User: What is the target, and where does the binder sit?

Expert: It is a HigA family addiction module antidote protein from Sphingomonas piscis. The binder, a 77-residue minibinder, lays two helices against a helical site mixing hydrophobic and charged side chains.

User: Here is the target: MSTHPGPWLKREVVARYGLTDTAIAKHLRVSRVILSKVFNGRVTLTLDMAVRFEMAFGVSAEKIMAMQIEHDLVGVREHHMQLDIKRLPEPDQGLPHYRHRN

And the starting binder: SLREEKRSLEREKRDLLRILVSSQKEQMRAERADREGGGATPGEQRARRPFFNPLYATLHTLIKIAILQIDAVEAAM

Structure prediction before any mutation:
């Protein structure tokens, strides 16, 4: 569900143009190395780059950014789930809290 | 209802994304105008290019919150 937008863009938007990564990077005026990493999902697709993709290919920058943000959030959740931090035992409950004062 | 709450949150997410992208487009338009306008104001324009945009960080955070709220509503459905 949490698909990085880069591989998606390469497969679903860019591929039908038959352009090399070098040609795309020249057209977008971005680093080819960074573009390649974005297409492989290895680095974050920035807001600046999302707008450049919209300008060149007509794909929604809003959709690209939504995908990137959702991808980032899934990664945070999966990292948290992989951590096995034991719940600390609750402190001594001999002092009851009968009411909550303002 | 949960369905109405989800629909409202998705609209909010969409609107926030639109504002975020529009903010970026306005920045890119302004930067282009500086370069083409020939405002040969050397040091002052260069000093302002790496300025901090606190609106970007706020919008990005609000979109994250909206996504998490949508997930929570979906889990309750």
């Amino acid at each position: 569900m949490s698909t990085h937008p880069g591989p998606w863009l390469k497969r679903e938007v860019v591929a039908r143009y038959g352009l090399t990564d070098t040609a795309i990077a020249k057209h977008l005026r971005v680093s080819r190395v960074i573009l390649s990493k974005v297409f492989n999902g290895r680095v974050t697709l920035t807001l600046d780059m999302a707008v450049r993709f919209e300008m060149a290919f007509g794909v929604s920058a809003e959709k690209i950014m939504a995908m990137q943000i959702e991808h980032d959030l899934v990664g945070v959740r999966e990292h948290h789930m992989q951590l096995d931090i034991k719940r600390l035992p609750e402190p001594d409950q001999g002092l009851p809290h009968y009411r909550h004062r303002n | 209802s949960l369905r109405e709450e989800k629909r409202s949150l998705e609209r909010e997410k969409r609107d926030l994304l639109r504002i975020l992208v529009s903010s970026q487009k306005e920045q890119m338009r302004a930067e282009r105008a500086d370069r083409e306008g020939g405002g040969a104001t050397p040091g002052e324009q260069r000093a302002r290019r790496p300025f901090f945009n606190p609106l970007y960080a706020t919008l990005h955070t609000l979109i994250k919150i909206a996504i998490l709220q949508i997930d929570a509503v979906e889990a309750a459905m």

How are mutations judged?

Expert: Each step mutates the template, the best binder so far, and is compared with it. All structures and outcomes are predictions, not measurements.

User: Can Tyr56Phe with Ile63Leu be regarded as beneficial?

Expert: No, the pair is predicted to be inconsequential, so the template stays. On binder helix 2, Phe56 still rests against target Leu47 and Leu63 against target Ile69. Dropping a hydroxyl and moving a branch both preserve nonpolar contact.

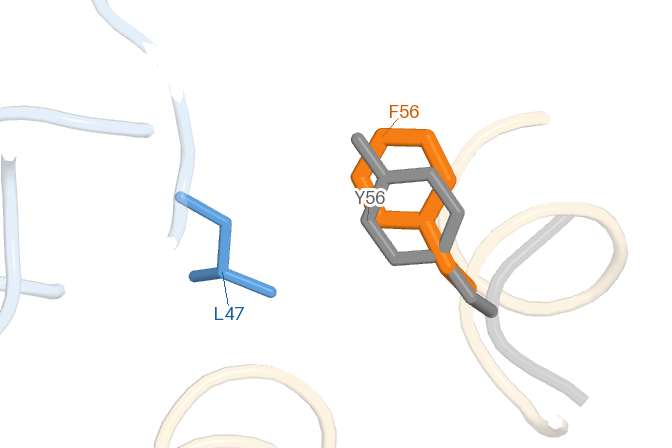
Tyr56Phe beside target Leu47, with the old side chain gray, the new one orange and the target blue. These views use one predicted model apiece and draw its polar contacts as dashes; some don't hold up in repeat predictions, and the text doesn't count them.

User: Will Leu20Gly with Lys64Arg let the binder engage more strongly?

Expert: No, far less strongly in the prediction. In the template, Leu20 on helix 1 touches target Leu47, and Lys64 on helix 2 touches target Leu73. The variant cannot be placed reliably. Glycine removes a hydrophobic side chain and may loosen the helix, but this step cannot separate the mutations.

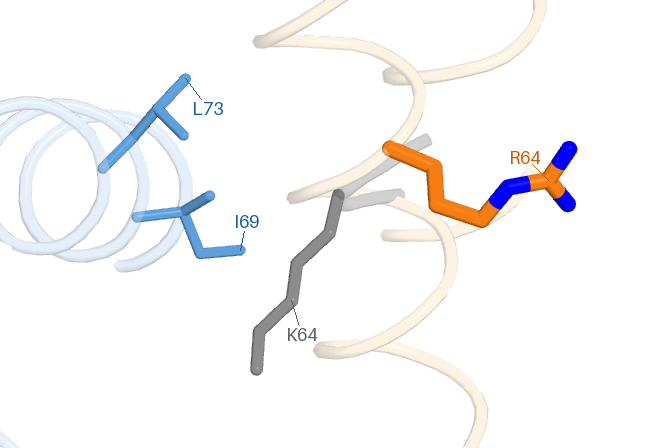
Lys64Arg near target Ile69 and Leu73.

User: Does Lys25Glu with Met28Tyr strengthen the binder's hold?

Expert: No, predicted binding gets much weaker. On helix 1, the template's Lys25 touches target Val51 and forms a salt bridge with target Glu54, while its Met28 covers target Val51 and Met55. The variant's position is uncertain; glutamate could repel the former bridge partner, and a rigid ring may fit worse than flexible methionine.

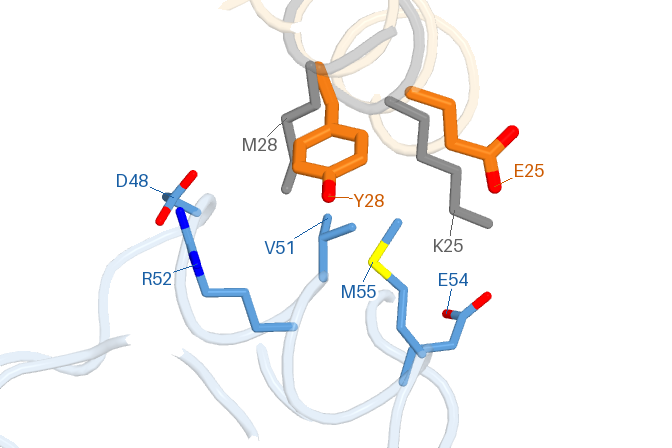
Met28Tyr and Lys25Glu, laid onto the template's pose, near target Val51, Glu54 and Met55.

User: Indicate whether Ile67Ser with Asp71Thr raises, lowers or preserves binding.

Expert: It preserves predicted binding, leaving the template unchanged. On helix 2, Ile67 lies against target Ile69, Glu70 and Leu73; serine instead hydrogen-bonds to that glutamate. Binder position 71 trades its salt bridge with target Arg77 for a hydrogen bond. These new bonds may offset the losses.

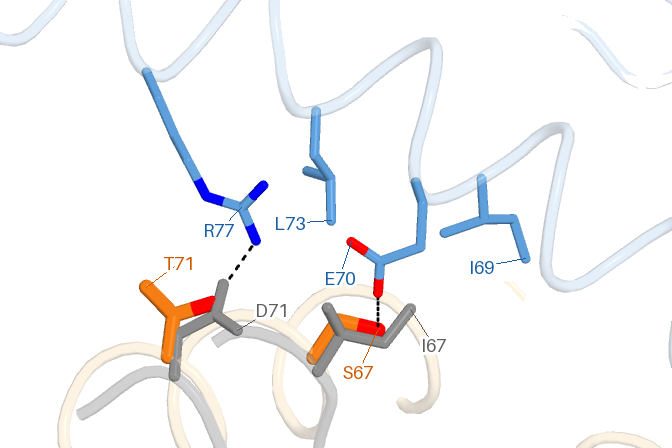
Ile67Ser and Asp71Thr with target Ile69, Glu70, Leu73 and Arg77.

User: Would Val21Met with Leu68Arg bind more weakly than the template, or more strongly?

Expert: Far more weakly, by the prediction. Binder Val21 nestles against target Ala61 and Glu62, whereas binder Leu68 only grazes target Leu73 and Arg77. No dependable arrangement emerges for the variant. Methionine may crowd its spot, and the new arginine may repel the target's.

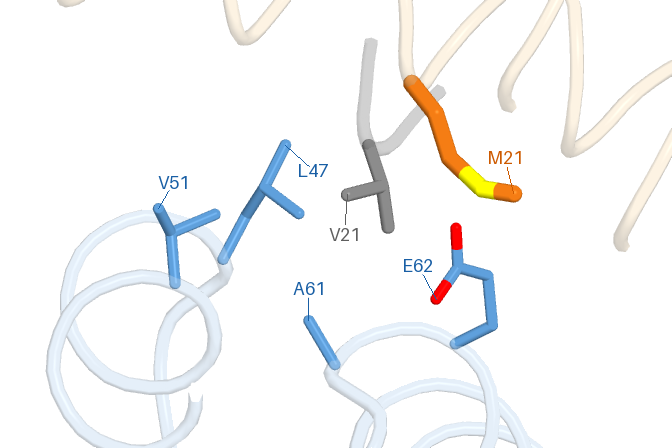
Val21Met, laid onto the template's pose, near target Ala61 and Glu62.

User: Assess whether Lys13Arg with Ile63Glu damages binding.

Expert: It does; predicted binding suffers badly. Binder Arg13 keeps lysine's salt bridge with target Glu70, and binder Glu63 still meets target Ile69. Since the partners are unchanged, the cost may come from pressing a charge against a hydrophobic side chain, though neither mutation appears alone.

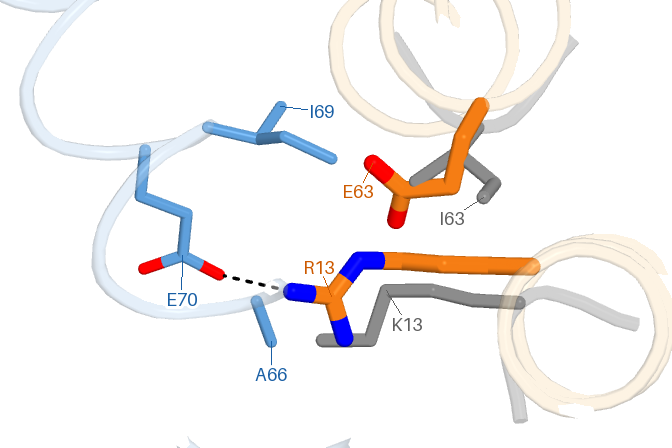
Lys13Arg and Ile63Glu with target Ala66, Ile69 and Glu70.

User: Is Met28Glu with Lys64Ala beneficial?

Expert: No, it is predicted to be highly detrimental. Binder position 28 gives up target Val51 and Met55 and brings a negative charge near target Asp48, a plausible double penalty. Binder Ala64 still reaches target Leu73, although its shorter side chain could contribute.

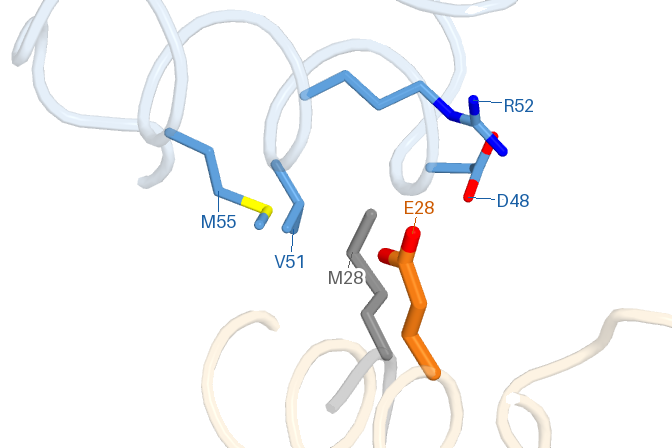
Met28Glu among target Asp48, Val51, Arg52 and Met55.

User: Will Val21Leu with Met28Leu make engagement stronger?

Expert: No, computed engagement is far weaker. The template's Val21 contacts target Ala61 and Glu62, and its Met28 target Val51 and Met55, but the variant has no trustworthy placement. Both replacements remain hydrophobic, suggesting that shape matters at one or both positions.

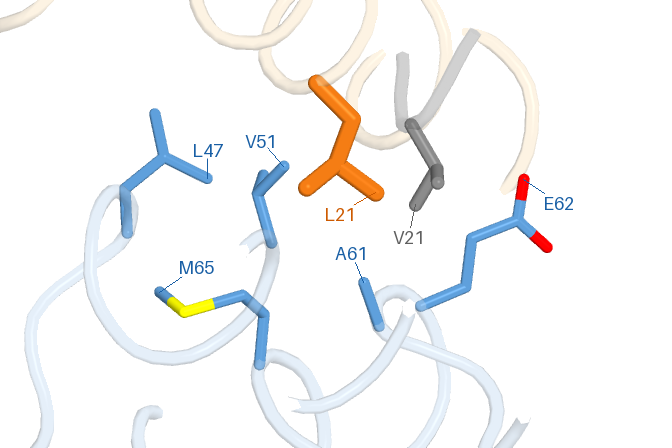
Val21Leu near target Ala61, Glu62 and Met65.

User: Does Arg18Gln with Lys64Arg strengthen the hold?

Expert: No, predicted binding stays roughly where it was, as does the template. Binder Gln18 settles against target Glu62, which arginine only brushes, and binder Arg64 maintains contact with target Leu73. Tolerance of Lys64Arg here points to Leu20Gly as the likelier cause of their joint loss.

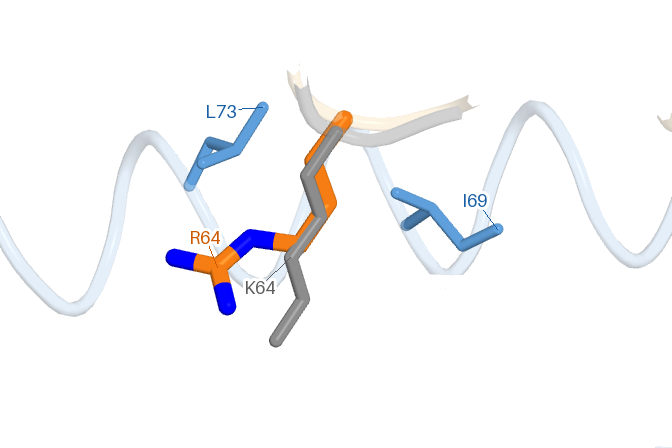
Lys64Arg beside target Ile69 and Leu73.

User: Does Leu17Ala with Lys64Val raise, lower or preserve binding?

Expert: It lowers predicted binding sharply. On helix 1, Leu17 spans target Glu62, Met65 and Ala66, but alanine reaches only the glutamate. Binder Gln24 also stops packing against target Asp48, while binder Val64 retains target Leu73. Lost hydrophobic coverage may be responsible, though valine also suits helices less well than lysine.

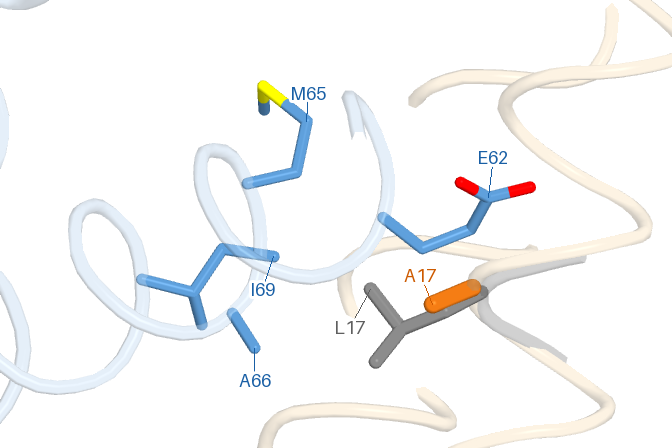
Leu17Ala facing target Glu62, Met65, Ala66 and Ile69.

User: Would Leu20Lys with Val21Ile be a weaker binder or a stronger one?

Expert: Much weaker, according to the prediction. In the template, Leu20 meets target Leu47 and Val21 meets target Ala61 and Glu62; the variant's contacts are uncertain. A charge beside leucine could be costly, as could extra bulk at binder position 21.

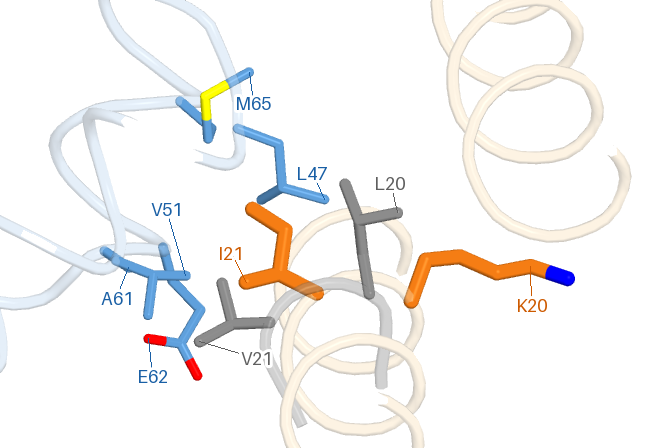
Val21Ile and Leu20Lys near target Leu47, Ala61 and Glu62.

User: Assess whether Asn53Ala with Tyr56Gln damages binding.

Expert: It doesn't; predicted binding improves, and this variant becomes the template. On helix 2, Gln56 touches target Leu47 as tyrosine does, and position 53 has no stable partner before or after. The binder shifts, and its Met28 gains contact with target Asp48. That repositioning or alanine's preference for helices may help, but neither mutation earns sole credit.

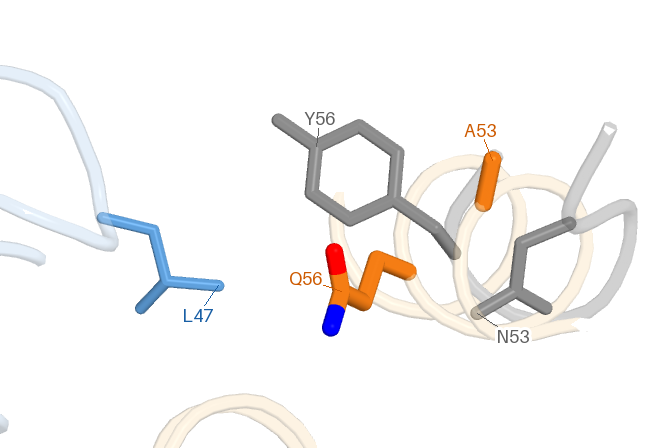
Tyr56Gln and Asn53Ala with target Leu47, the old binder laid onto the new pose.

User: Can Lys13His with Asp71Glu be considered beneficial?

Expert: No, it is inconsequential in the prediction and is not kept. Binder position 13 loses its salt bridge to target Glu70, and binder Ile67 loses contact there too. Binder Glu71 keeps the bridge to target Arg77 despite approaching the like-charged target Glu70. The lost bridge therefore seems dispensable.

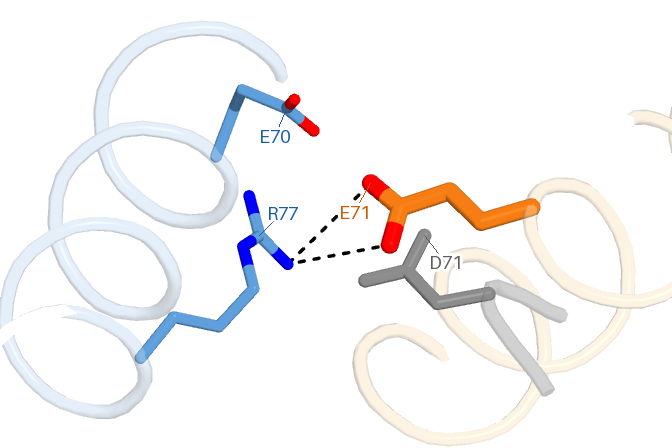
Asp71Glu with target Glu70 and Arg77.

User: Will Gln24His with Ala47Arg let the binder engage more strongly?

Expert: No, about as strongly as modelled before, so the template stands. On helix 1, His24 reproduces glutamine's contacts with target Leu47, Asp48 and Val51, including the hydrogen bond to the aspartate. Binder position 47 still has no lasting partner. Binder Leu68 gains target Leu73, while binder Met28 loses target Asp48.

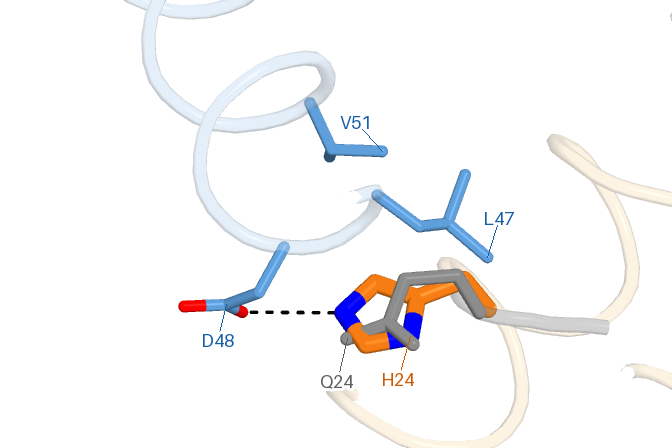
Gln24His against target Leu47, Asp48 and Val51.

User: Does Ser1Ile with Gln24Asp strengthen the hold?

Expert: No, predicted binding gets far weaker. Binder Asp24 still touches target Leu47 and Val51, but the hydrogen bond to target Asp48 gives way to neighboring negative charges. Repulsion is the likelier explanation, since the binder's first residue makes no consistent contact in either form.

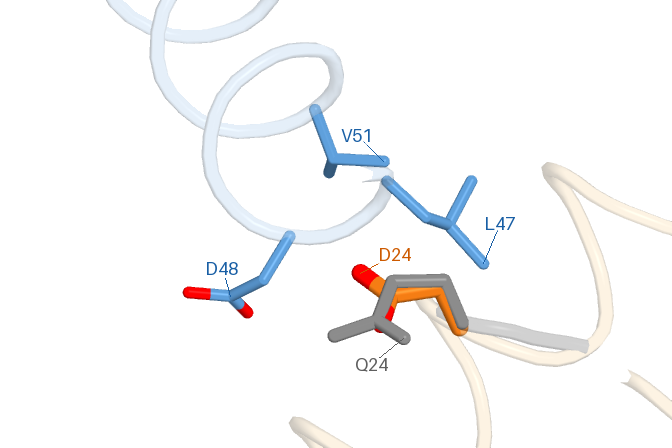
Gln24Asp against target Leu47, Asp48 and Val51.

User: Indicate whether Glu4Gly with Glu12Asp raises, lowers or preserves binding.

Expert: It preserves computed binding, and the template remains. Early in helix 1, position 4 has no regular partner either way, and shortening Glu12 removes a salt bridge with target Arg87. The binder shifts, but that peripheral bridge appears to matter little.

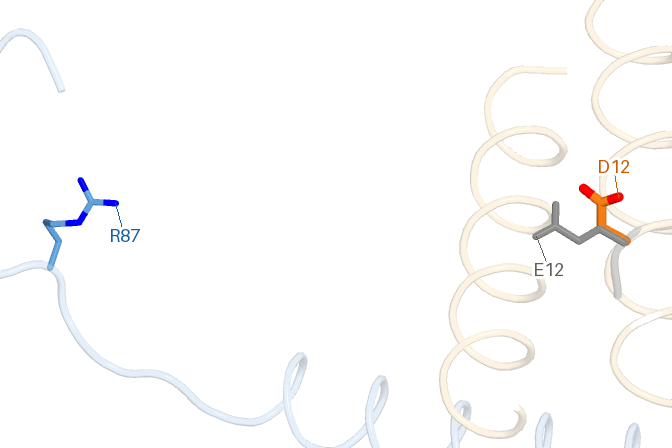
Glu12Asp with target Arg87.

User: Would Gln27Leu with Pro50Ala bind more weakly or more strongly?

Expert: More strongly, by the prediction, making it the new template. Neither position 27 on helix 1 nor position 50 on helix 2 holds a target contact, before or after. Binder Leu68 gains target Leu73 and binder Met28 loses target Asp48, but the same exchange accompanies the neutral Gln24His step, so contacts do not explain the gain. Both replacements favor helices and might steady the binder.

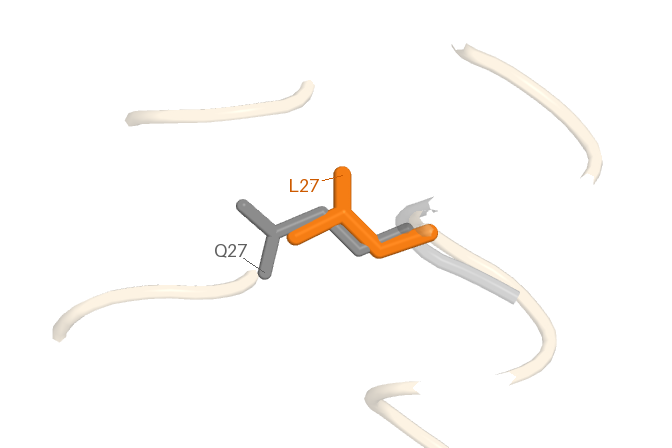
Gln27Leu, with no target residue close enough to draw.

User: Assess whether Arg18His with His60Tyr damages binding.

Expert: It doesn't; predicted binding is stable, and the template is unchanged. Binder His18 turns a glancing contact with target Glu62 into a hydrogen bond, and Tyr60 on helix 2 keeps target Ile69 while adding target Met65. Binder Arg35 also approaches target Arg29, and their repulsion may offset those additions.

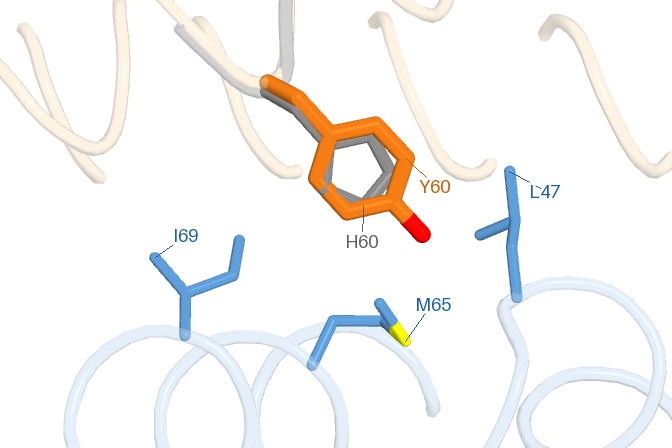
His60Tyr near target Leu47, Met65 and Ile69.

User: Which design is best overall?

Expert: The one carrying Gln27Leu, Pro50Ala, Asn53Ala and Tyr56Gln, predicted to bind better than the start: SLREEKRSLEREKRDLLRILVSSQKELMRAERADREGGGATPGEQRARRAFFAPLQATLHTLIKIAILQIDAVEAAM

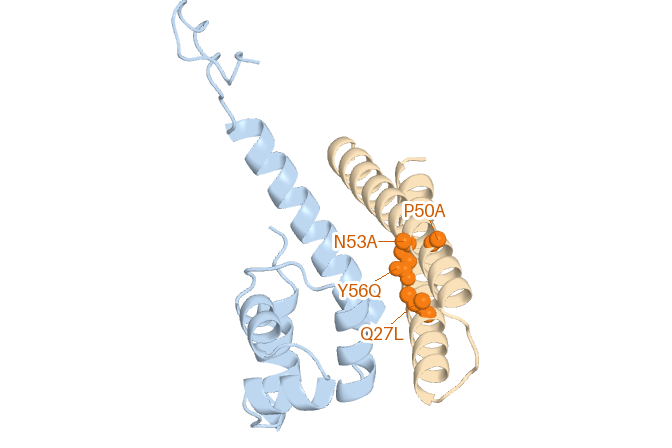
The final complex, target pale blue and binder pale orange, with side chains that differ from the start as orange spheres.

User: What does this target want from a binder?

Expert: The predictions favor a closely fitted helix 1, though paired mutations make individual roles inferences. Its hydrophobic Leu17 covers target Met65 and Ala66, its Leu20 target Leu47, its compact Val21 target Ala61, and its flexible Met28 target Val51. Binder position 24 suits a hydrogen-bond donor, glutamine or histidine, for target Asp48, and binder Lys25 complements target Glu54.

Helix 2 appears more tolerant. Its positions 60, 63, 64, 67 and 68 cover target Ile69 and Leu73, with isoleucine or leucine suiting 63, while an acid or threonine at 71 pairs with target Arg77. The predicted gains come with binder Gln56 and helix-friendly residues outside the interface.

The predictions argue against enlarging binder Val21, shrinking its Leu17 or Leu20, replacing its Met28, charging its position 20, or putting acids at its positions 24, 25, 28 and 63.